User: Which surface of the target does this nanobody cover? The target is a LysM peptidoglycan-binding domain-containing protein from Desulfarculus, and both chains are numbered sequentially.
Target sequence: MPTTYTVEKCDDLWSISAKPQIYNDPWLWCLLYNANKDKIKNPNKLKVGTVLTVPRGVSDADKADARKCSMKFPKYMPPKGAKRYCPPK
Starting nanobody: QVQLVESGGGLVRPGGSLRLSCAASGSTVFFNAMGWYRQAPGKQRELVARISMFDRTNYADSVKGRFTISRDNAKNAVYLQMNSLKPEDTAVYYCNAISKDRGERNYWGQGTQVTVSS

The two are predicted to dock like this:
């Protein structure tokens, strides 16, 4: 499983965390945020090409803390059933 | 190679305070946990405080309420604020860090002496 991820067009931390090769769980996105705070000024606007550290070996306790962290930012929670594509401008 | 470098030890009177610092040098390695251990002469090395990647802490009972651990993930650094120091806190304090990105690896510093004496 990869230990890094390079941000692509239309990515956000939620969609990256949801990828099967990352965490297969969008609610773990705070793992990415917490590990990459020096590279991420706005978790909703990622710079394409940014190389993110992907924490591995994460304990159940740390996953629980990540979910609590992820819930602190509810304004960036896609609606149920929302598409993951960014719209054209 | 990752090297952990401690600082902030020294001699202090009972009731005093010290702040220990530890930072990683060398390559950029993600640490799942960091912590402090101590060893007094003739005793086994014991955990003092540990901190997770999300700032969840664990303290030895003997230091609860007097010591505070914190970390800075961007700097790969961990700190120990030691207040209300007692002679029984006299020991060599060792920084520890754990990485699990390529199997579990433990990193240890060389230690810094803390002496609490009149």
């Amino acid at each position: 499983m990869p230990t890094t991820y390079t941000v692509e067009k239309c990515d956000d931390l939620w969609s990256i965390s949801a990828k099967p090769q990352i965490y297969n769980d969008p609610w773990l996105w705070c793992l990415l945020y917490n590990a990459n705070k020096d590279k991420i000024k706005n978790p909703n606007k990622l710079k394409v090409g940014t190389v993110l550290t992907v924490p591995r070996g994460v304990s159940d306790a740390d996953k629980a803390d990540a979910r609590k962290c992820s819930m602190k930012f509810p304004k960036y929670m896609p609606p149920k059933g929302a598409k993951r594509y960014c719209p054209p401008k | 190679q990752v090297q952990l470098v401690e600082s902030g030890g020294g001699l202090v009177r009972p009731g005093g305070s010290l702040r220990l610092s530890c930072a990683a040098s060398g390559s950029t390695v993600f640490f799942n946990a960091m912590g402090w251990y101590r060893q007094a002469p003739g005793k086994q090395r014991e955990l003092v405080a540990r901190i997770s990647m999300f700032d969840r802490t664990n303290y030895a009972d003997s230091v609860k309420g007097r010591f505070t651990i914190s970390r800075d993930n961007a700097k790969n650094a961990v700190y120990l604020q030691m207040n209300s120091l007692k002679p029984e806190d006299t020991a060599v304090y060792y920084c520890n860090a754990i990485s699990k990105d390529r199997g579990e690896r433990n990193y240890w510093g060389q230690g810094t002496q803390v002496t609490v004496s009149s």

Model: It covers a mostly nonpolar patch with an acidic edge. In the starting model, the binder's F54 (CDR2) sits against target C30, L31, N34, D65, A66 and C69, while its F30 (CDR1) lies on A35, T53 and P55. The binder's R56 forms a salt bridge with target D65, and its S52 hydrogen-bonds to D62. M53 packs on L31, P55 and D62, and its backbone hydrogen-bonds to N34. N32 reaches the backbone of the target's own R56, and K100 (CDR3) rests on G57. Structures and binding effects here are all computed predictions; none has been measured.

User: Take a first candidate, S52→T + K100→Y + D101→E. One mutation is in CDR2, two are in CDR3. What happens?

Model: It scores below the starting design, which remains the working design. T52 only grazes target D62, where S52 had a hydrogen bond. Y100 still packs on G57, and E101 now packs on T3, where D101 lightly touched T3 and R56. The lost polar contact may contribute, but the three mutations can't be separated.

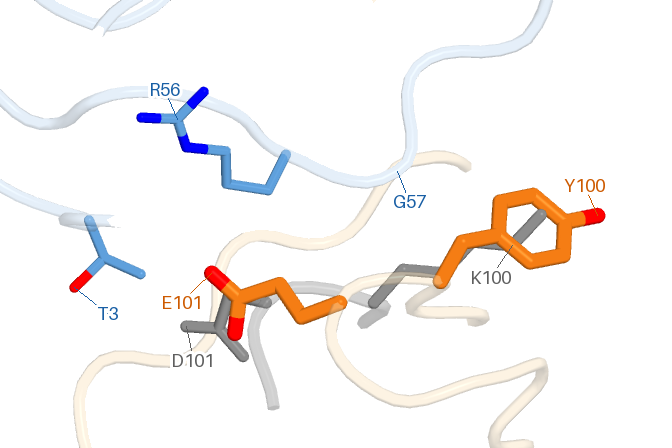
K100→Y and D101→E beside target T3, R56 and G57 (blue), with old side chains in gray and new ones in orange. Here and below, any dashes link polar atoms that lie close in one sampled model; the text follows the consensus of the predictions, so the two can differ.

User: And N32→Y + F54→T + D101→W, one mutation in each CDR?

Model: The predicted effect is strongly negative, and the working design stays. The model finds no dependable way to dock this candidate, so its new contacts can't be read. At stake are N32's hydrogen bond to the target backbone and F54's broad nonpolar contact. Threonine is smaller and more polar than phenylalanine, a plausible weakness on that patch, though the blame may be shared.

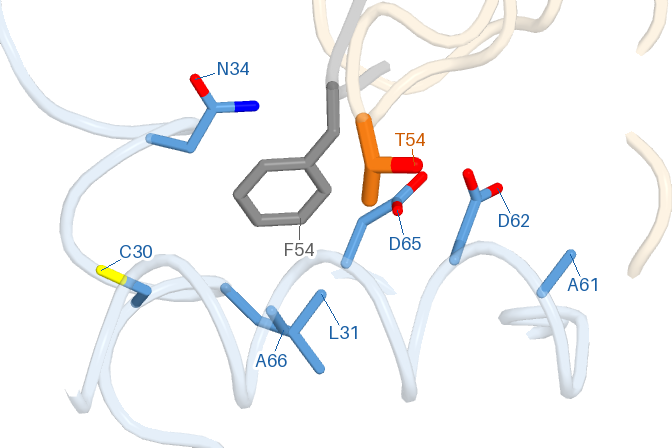
F54→T laid onto the earlier design's pose, near target C30, L31, N34, A61, D62, D65 and A66.

User: Now A33→S + N58→E + K100→Y. What do these do in CDR1, CDR2 and CDR3?

Model: Together they are predicted to improve binding, so all three are carried into the working design. Y100 packs on both R56 and G57 of the target, where K100 reached only G57. Tyrosine's aromatic ring, without lysine's positive charge, plausibly suits a spot beside an arginine. N32 also gains a hydrogen bond to the backbone of G57, while M53 gives up L31 and P55. Positions 33 and 58 have no steady target contact before or after, so their share is unknown.

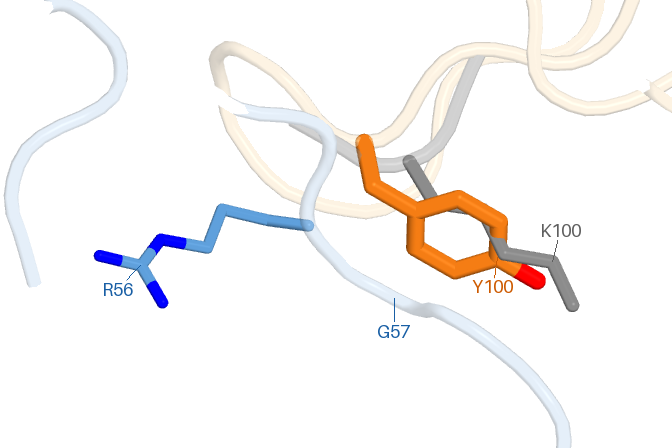
K100→Y beside target R56 and G57.

User: What about three CDR2 mutations on that design, S52→L + M53→G + F54→I?

Model: This candidate is predicted to impair binding severely, and it is set aside. Its docking is too uncertain to interpret. Before the change, S52 lightly touches D62 and D65, M53 packs on D62 and pairs its backbone with N34, and F54 fills the nonpolar patch. Isoleucine is nonpolar too but has no aromatic ring; that may matter, though M53→G also removes a whole side chain.

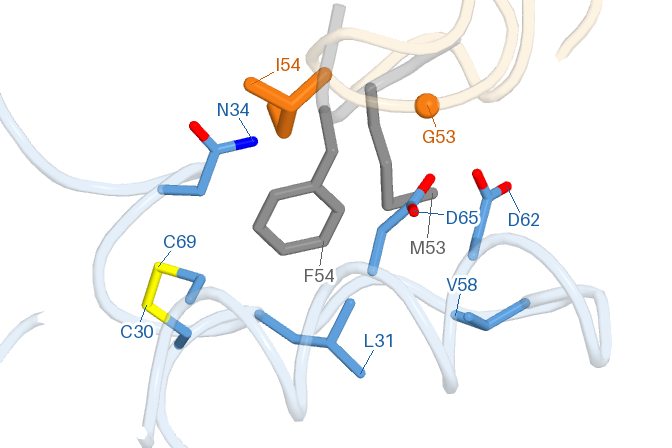
M53→G and F54→I laid onto the earlier design's pose, near target C30, L31, N34, V58, D62, D65 and C69.

User: If F54 is left alone, how does S52→T + M53→I + E104→G fare?

Model: The modelled interaction gets much weaker, so the working design is unchanged. Again no reliable arrangement emerges. S52 and M53 face the target near D62, but E104, in CDR3, has no steady contact with it. The old contacts therefore can't show which mutation does the damage.

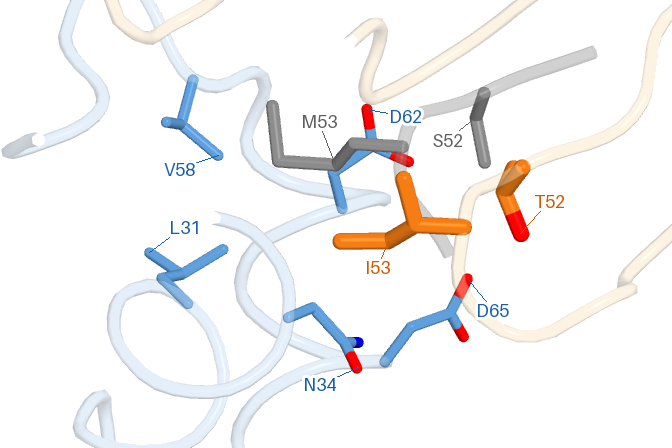
S52→T and M53→I near target L31, N34, V58, D62 and D65.

User: Consider M53→R + F54→A + Y100→H, which changes two CDR2 residues and the CDR3 tyrosine.

Model: It scores far below the working design, which is kept. The predicted pose can't be trusted, so whether R53 reaches the nearby acids is unknown. Alanine is much smaller than F54's phenylalanine and would probably leave much of the nonpolar patch uncovered. H100 also replaces the tyrosine that packs on target R56 and G57, so the loss has no single owner.

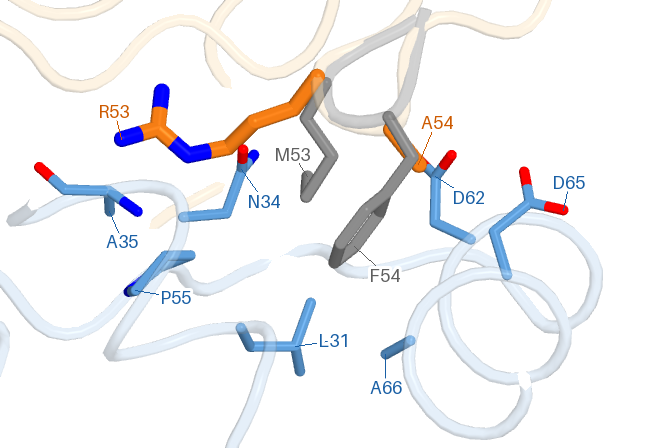
M53→R and F54→A laid onto the earlier design's pose, near target L31, N34, A35, P55, D62, D65 and A66.

User: E104→G appeared earlier in a group. What does it do alone?

Model: Alone, it is predicted to diminish binding greatly, and E104 stays in the working design. This is a clean test of a residue that doesn't steadily touch the target, yet the model loses its confident docking. Glycine is more flexible and has no side chain, so it may unsettle CDR3; the contacts themselves offer no explanation.

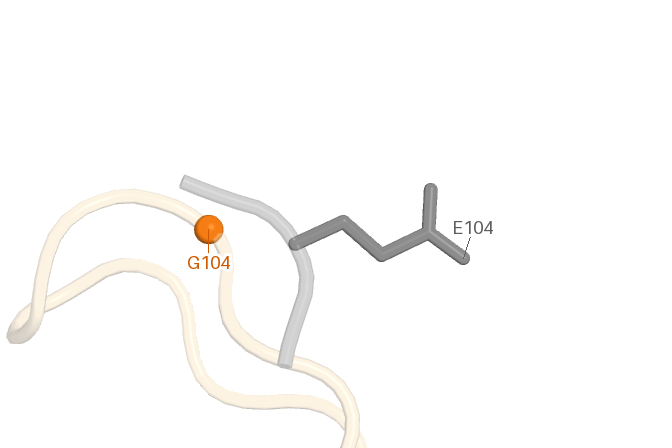
E104→G in CDR3, with no target residue close enough to be drawn.

User: Another single mutation: Y100→E, next to the target's arginine.

Model: The predicted effect is negative and large, so Y100 is retained. E100 still packs on G57 but no longer on target R56. M53 regains L31 and P55, which doesn't make up for it. Opposite charges might have seemed attractive here, but glutamate lacks the ring that tyrosine packs with, a likely reason for the drop.

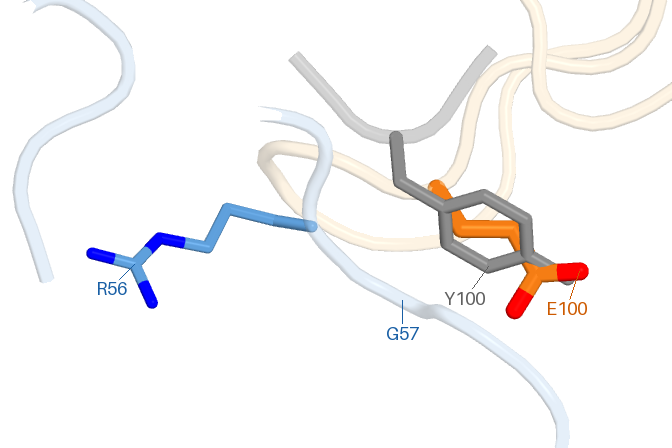
Y100→E beside target R56 and G57.

User: Does F30→M + Y100→I + D101→G keep enough nonpolar contact?

Model: The candidate is predicted to bind much more weakly, and the working design stands. Its binding mode is unresolved. F30 covers A35, T53 and P55, and Y100 covers R56 and G57, all on the target. Methionine and isoleucine are nonpolar but not aromatic, which may count against them; D101→G, at a residue that only brushes T3, confuses the picture.

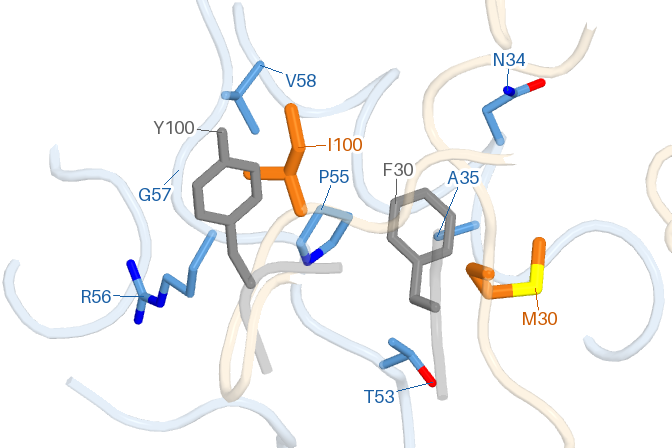
F30→M and Y100→I near target N34, A35, T53, P55, R56, G57 and V58.

User: How about V29→F + S33→V in CDR1, plus M53→G in CDR2?

Model: Binding is predicted to suffer badly, and none of the three is adopted. The model can't place the candidate with confidence. V29 and S33 have no steady target contact, whereas M53 packs on D62. Glycine removes that side chain, a possible cause, but the CDR1 mutations could also disturb their loop.

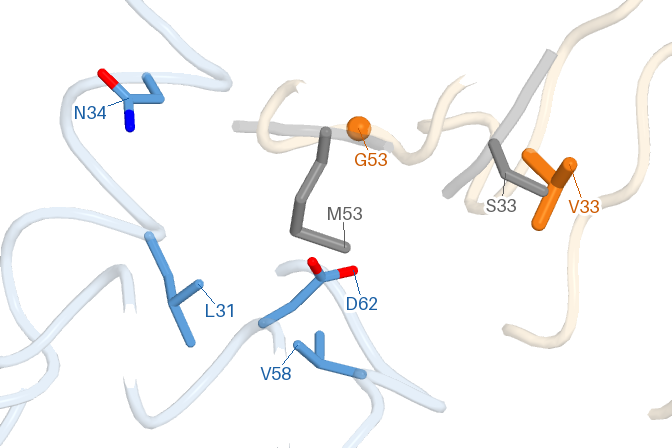
S33→V and M53→G near target L31, N34, V58 and D62.

User: S52→H changes just one CDR2 residue near the acidic edge. What is its effect?

Model: It is predicted to boost binding, and H52 joins the working design. The direct contacts change little: S52 lightly touches D62 and D65, H52 only D62. M53 gains packing on V58. Histidine is larger and can carry a positive charge, which may suit an acidic neighborhood, but such light contact doesn't fully explain the gain.

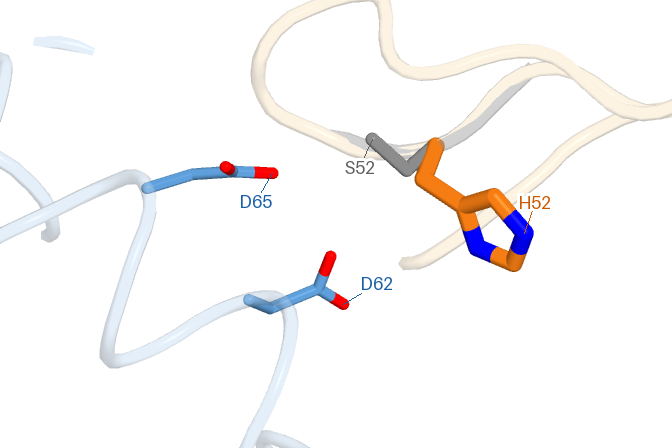
S52→H near target D62 and D65.

User: With H52 in place, what does V29→F + H52→T + D101→E do?

Model: The modelled interaction gets far weaker, so H52 stays, along with V29 and D101. T52 does hydrogen-bond to D62, and E101 lightly touches T3 and T53, but F30 loses its packing on T53. One added hydrogen bond evidently doesn't rescue this combination. Which mutation costs most remains open.

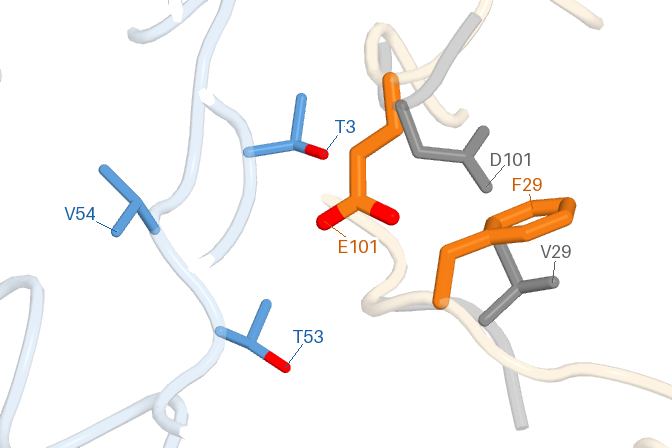
V29→F and D101→E near target T3, T53 and V54.

User: F30→P + F54→Y + Y100→I alters three aromatic positions. Does the interface tolerate it?

Model: No, the candidate scores far below the working design, which is unchanged. No trustworthy pose is available. F54→Y keeps the ring but adds a polar hydroxyl facing a largely nonpolar patch, while F30→P and Y100→I both remove rings. Losing aromatic surface is a reasonable suspect, without singling out a position.

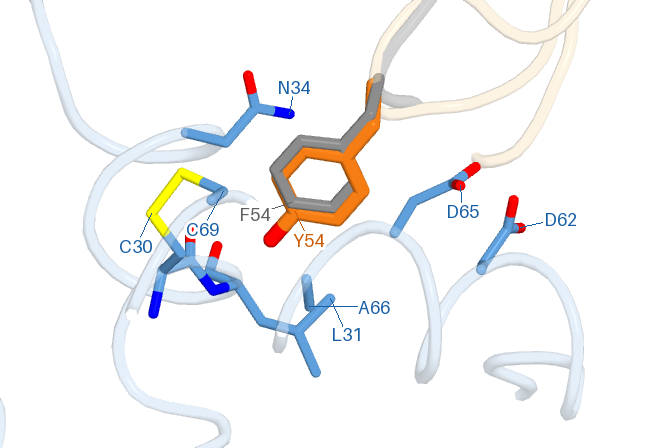
F54→Y laid onto the earlier design's pose, near target C30, L31, N34, D62, D65, A66 and C69.

User: What about F31→L alone, next to F30 in CDR1?

Model: It is predicted to impair binding, though less drastically than many candidates, and F31 is kept. Neither residue steadily touches the target, yet the whole pose shifts. F30 moves onto N34 and leaves T53 and P55, and N32 loses its hydrogen bond to the backbone of target R56. M53 gains L31. Leucine's lack of a ring may alter how CDR1 is supported, an indirect effect.

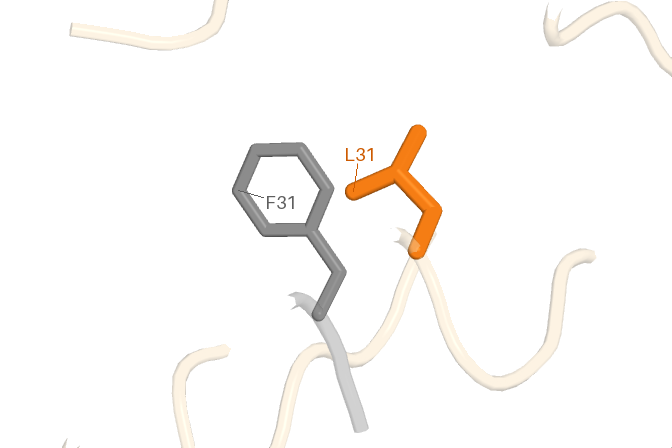
F31→L in CDR1, with no target residue close enough to be drawn.

User: Try H52→F + M53→F + Y100→S, adding rings in CDR2 and removing one in CDR3.

Model: The predicted effect is strongly negative, and the working design holds. F53 packs on L31, N34 and A35, but the backbone hydrogen bond to N34 and the contacts with V58 and D62 disappear. F30 loses A35 and T53. S100 barely reaches G57, probably because serine is so small. New contacts from A74 to D38 and from D101 to target R56 don't offset this.

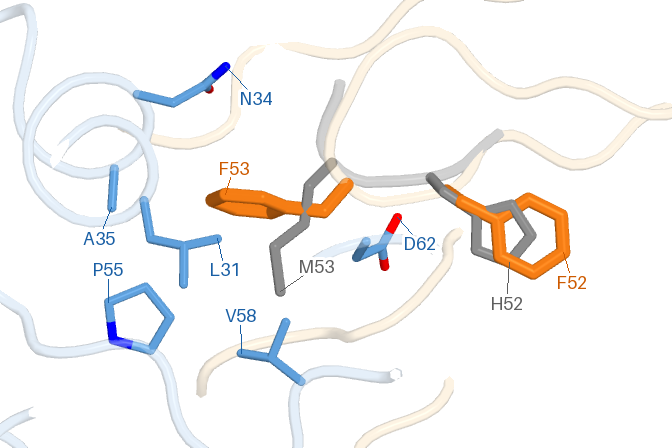
H52→F and M53→F near target L31, N34, A35, P55, V58 and D62.

User: And N32→D + F54→R + Y100→D, which puts charges in all three CDRs?

Model: Binding is predicted to fall sharply, so the working design is retained. The docking can't be resolved. N32's hydrogen bonds to the backbone of R56 and G57, F54's nonpolar packing and Y100's contacts are all put at risk. A charged arginine probably fits poorly on the nonpolar part of the patch, even with acids nearby, but the three effects can't be separated.

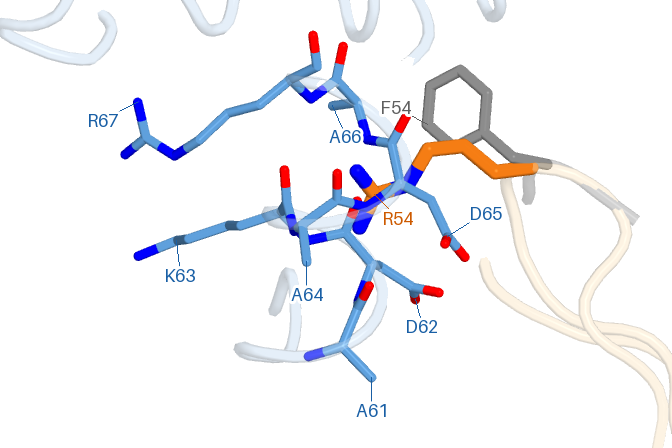
F54→R laid onto the earlier design's pose, near target A61, D62, K63, A64, D65, A66 and R67.

User: Which design comes out best overall?

Model: The one carrying A33→S, S52→H, N58→E and K100→Y, predicted to bind far better than the start, with moderate confidence in its modelled interface.
Best design: QVQLVESGGGLVRPGGSLRLSCAASGSTVFFNSMGWYRQAPGKQRELVARIHMFDRTEYADSVKGRFTISRDNAKNAVYLQMNSLKPEDTAVYYCNAISYDRGERNYWGQGTQVTVSS

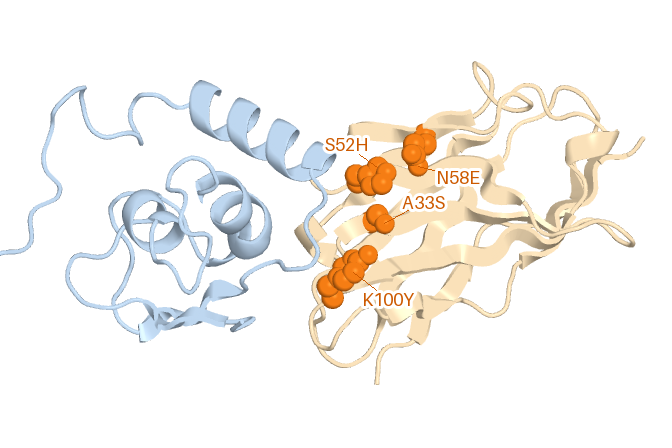
The whole complex, with the target in pale blue, the binder in pale orange, and the side chains that differ from the start as orange spheres.

User: So what does this target want from a binder?

Model: The predictions favor a large, nonpolar aromatic at 54, over C30, L31, A66 and C69. T, I, A, Y and R there all appear in much weaker candidates, though always with other mutations. F30 looks similarly worth keeping over A35, T53 and P55, with the same doubt. At 100, tyrosine suits target R56 and G57; glutamate alone is clearly unfavorable, and H, I, S and D fare badly in combinations.

Near D62 and D65, the binder's R56 supplies a fitting positive charge, now bridging both acids, though no mutation tests it. Histidine at 52 helps on its own, while T, L and F occur only in losing groups. Keeping N32, for its hydrogen bonds to the target backbone, and M53 is the cautious choice, since their replacements were never isolated.

Finally, residues that don't touch the target still matter: E104→G and F31→L each weaken predicted binding alone. Avoid disturbing those loop positions, and don't expect one extra hydrogen bond or a nearby opposite charge to make up for lost packing.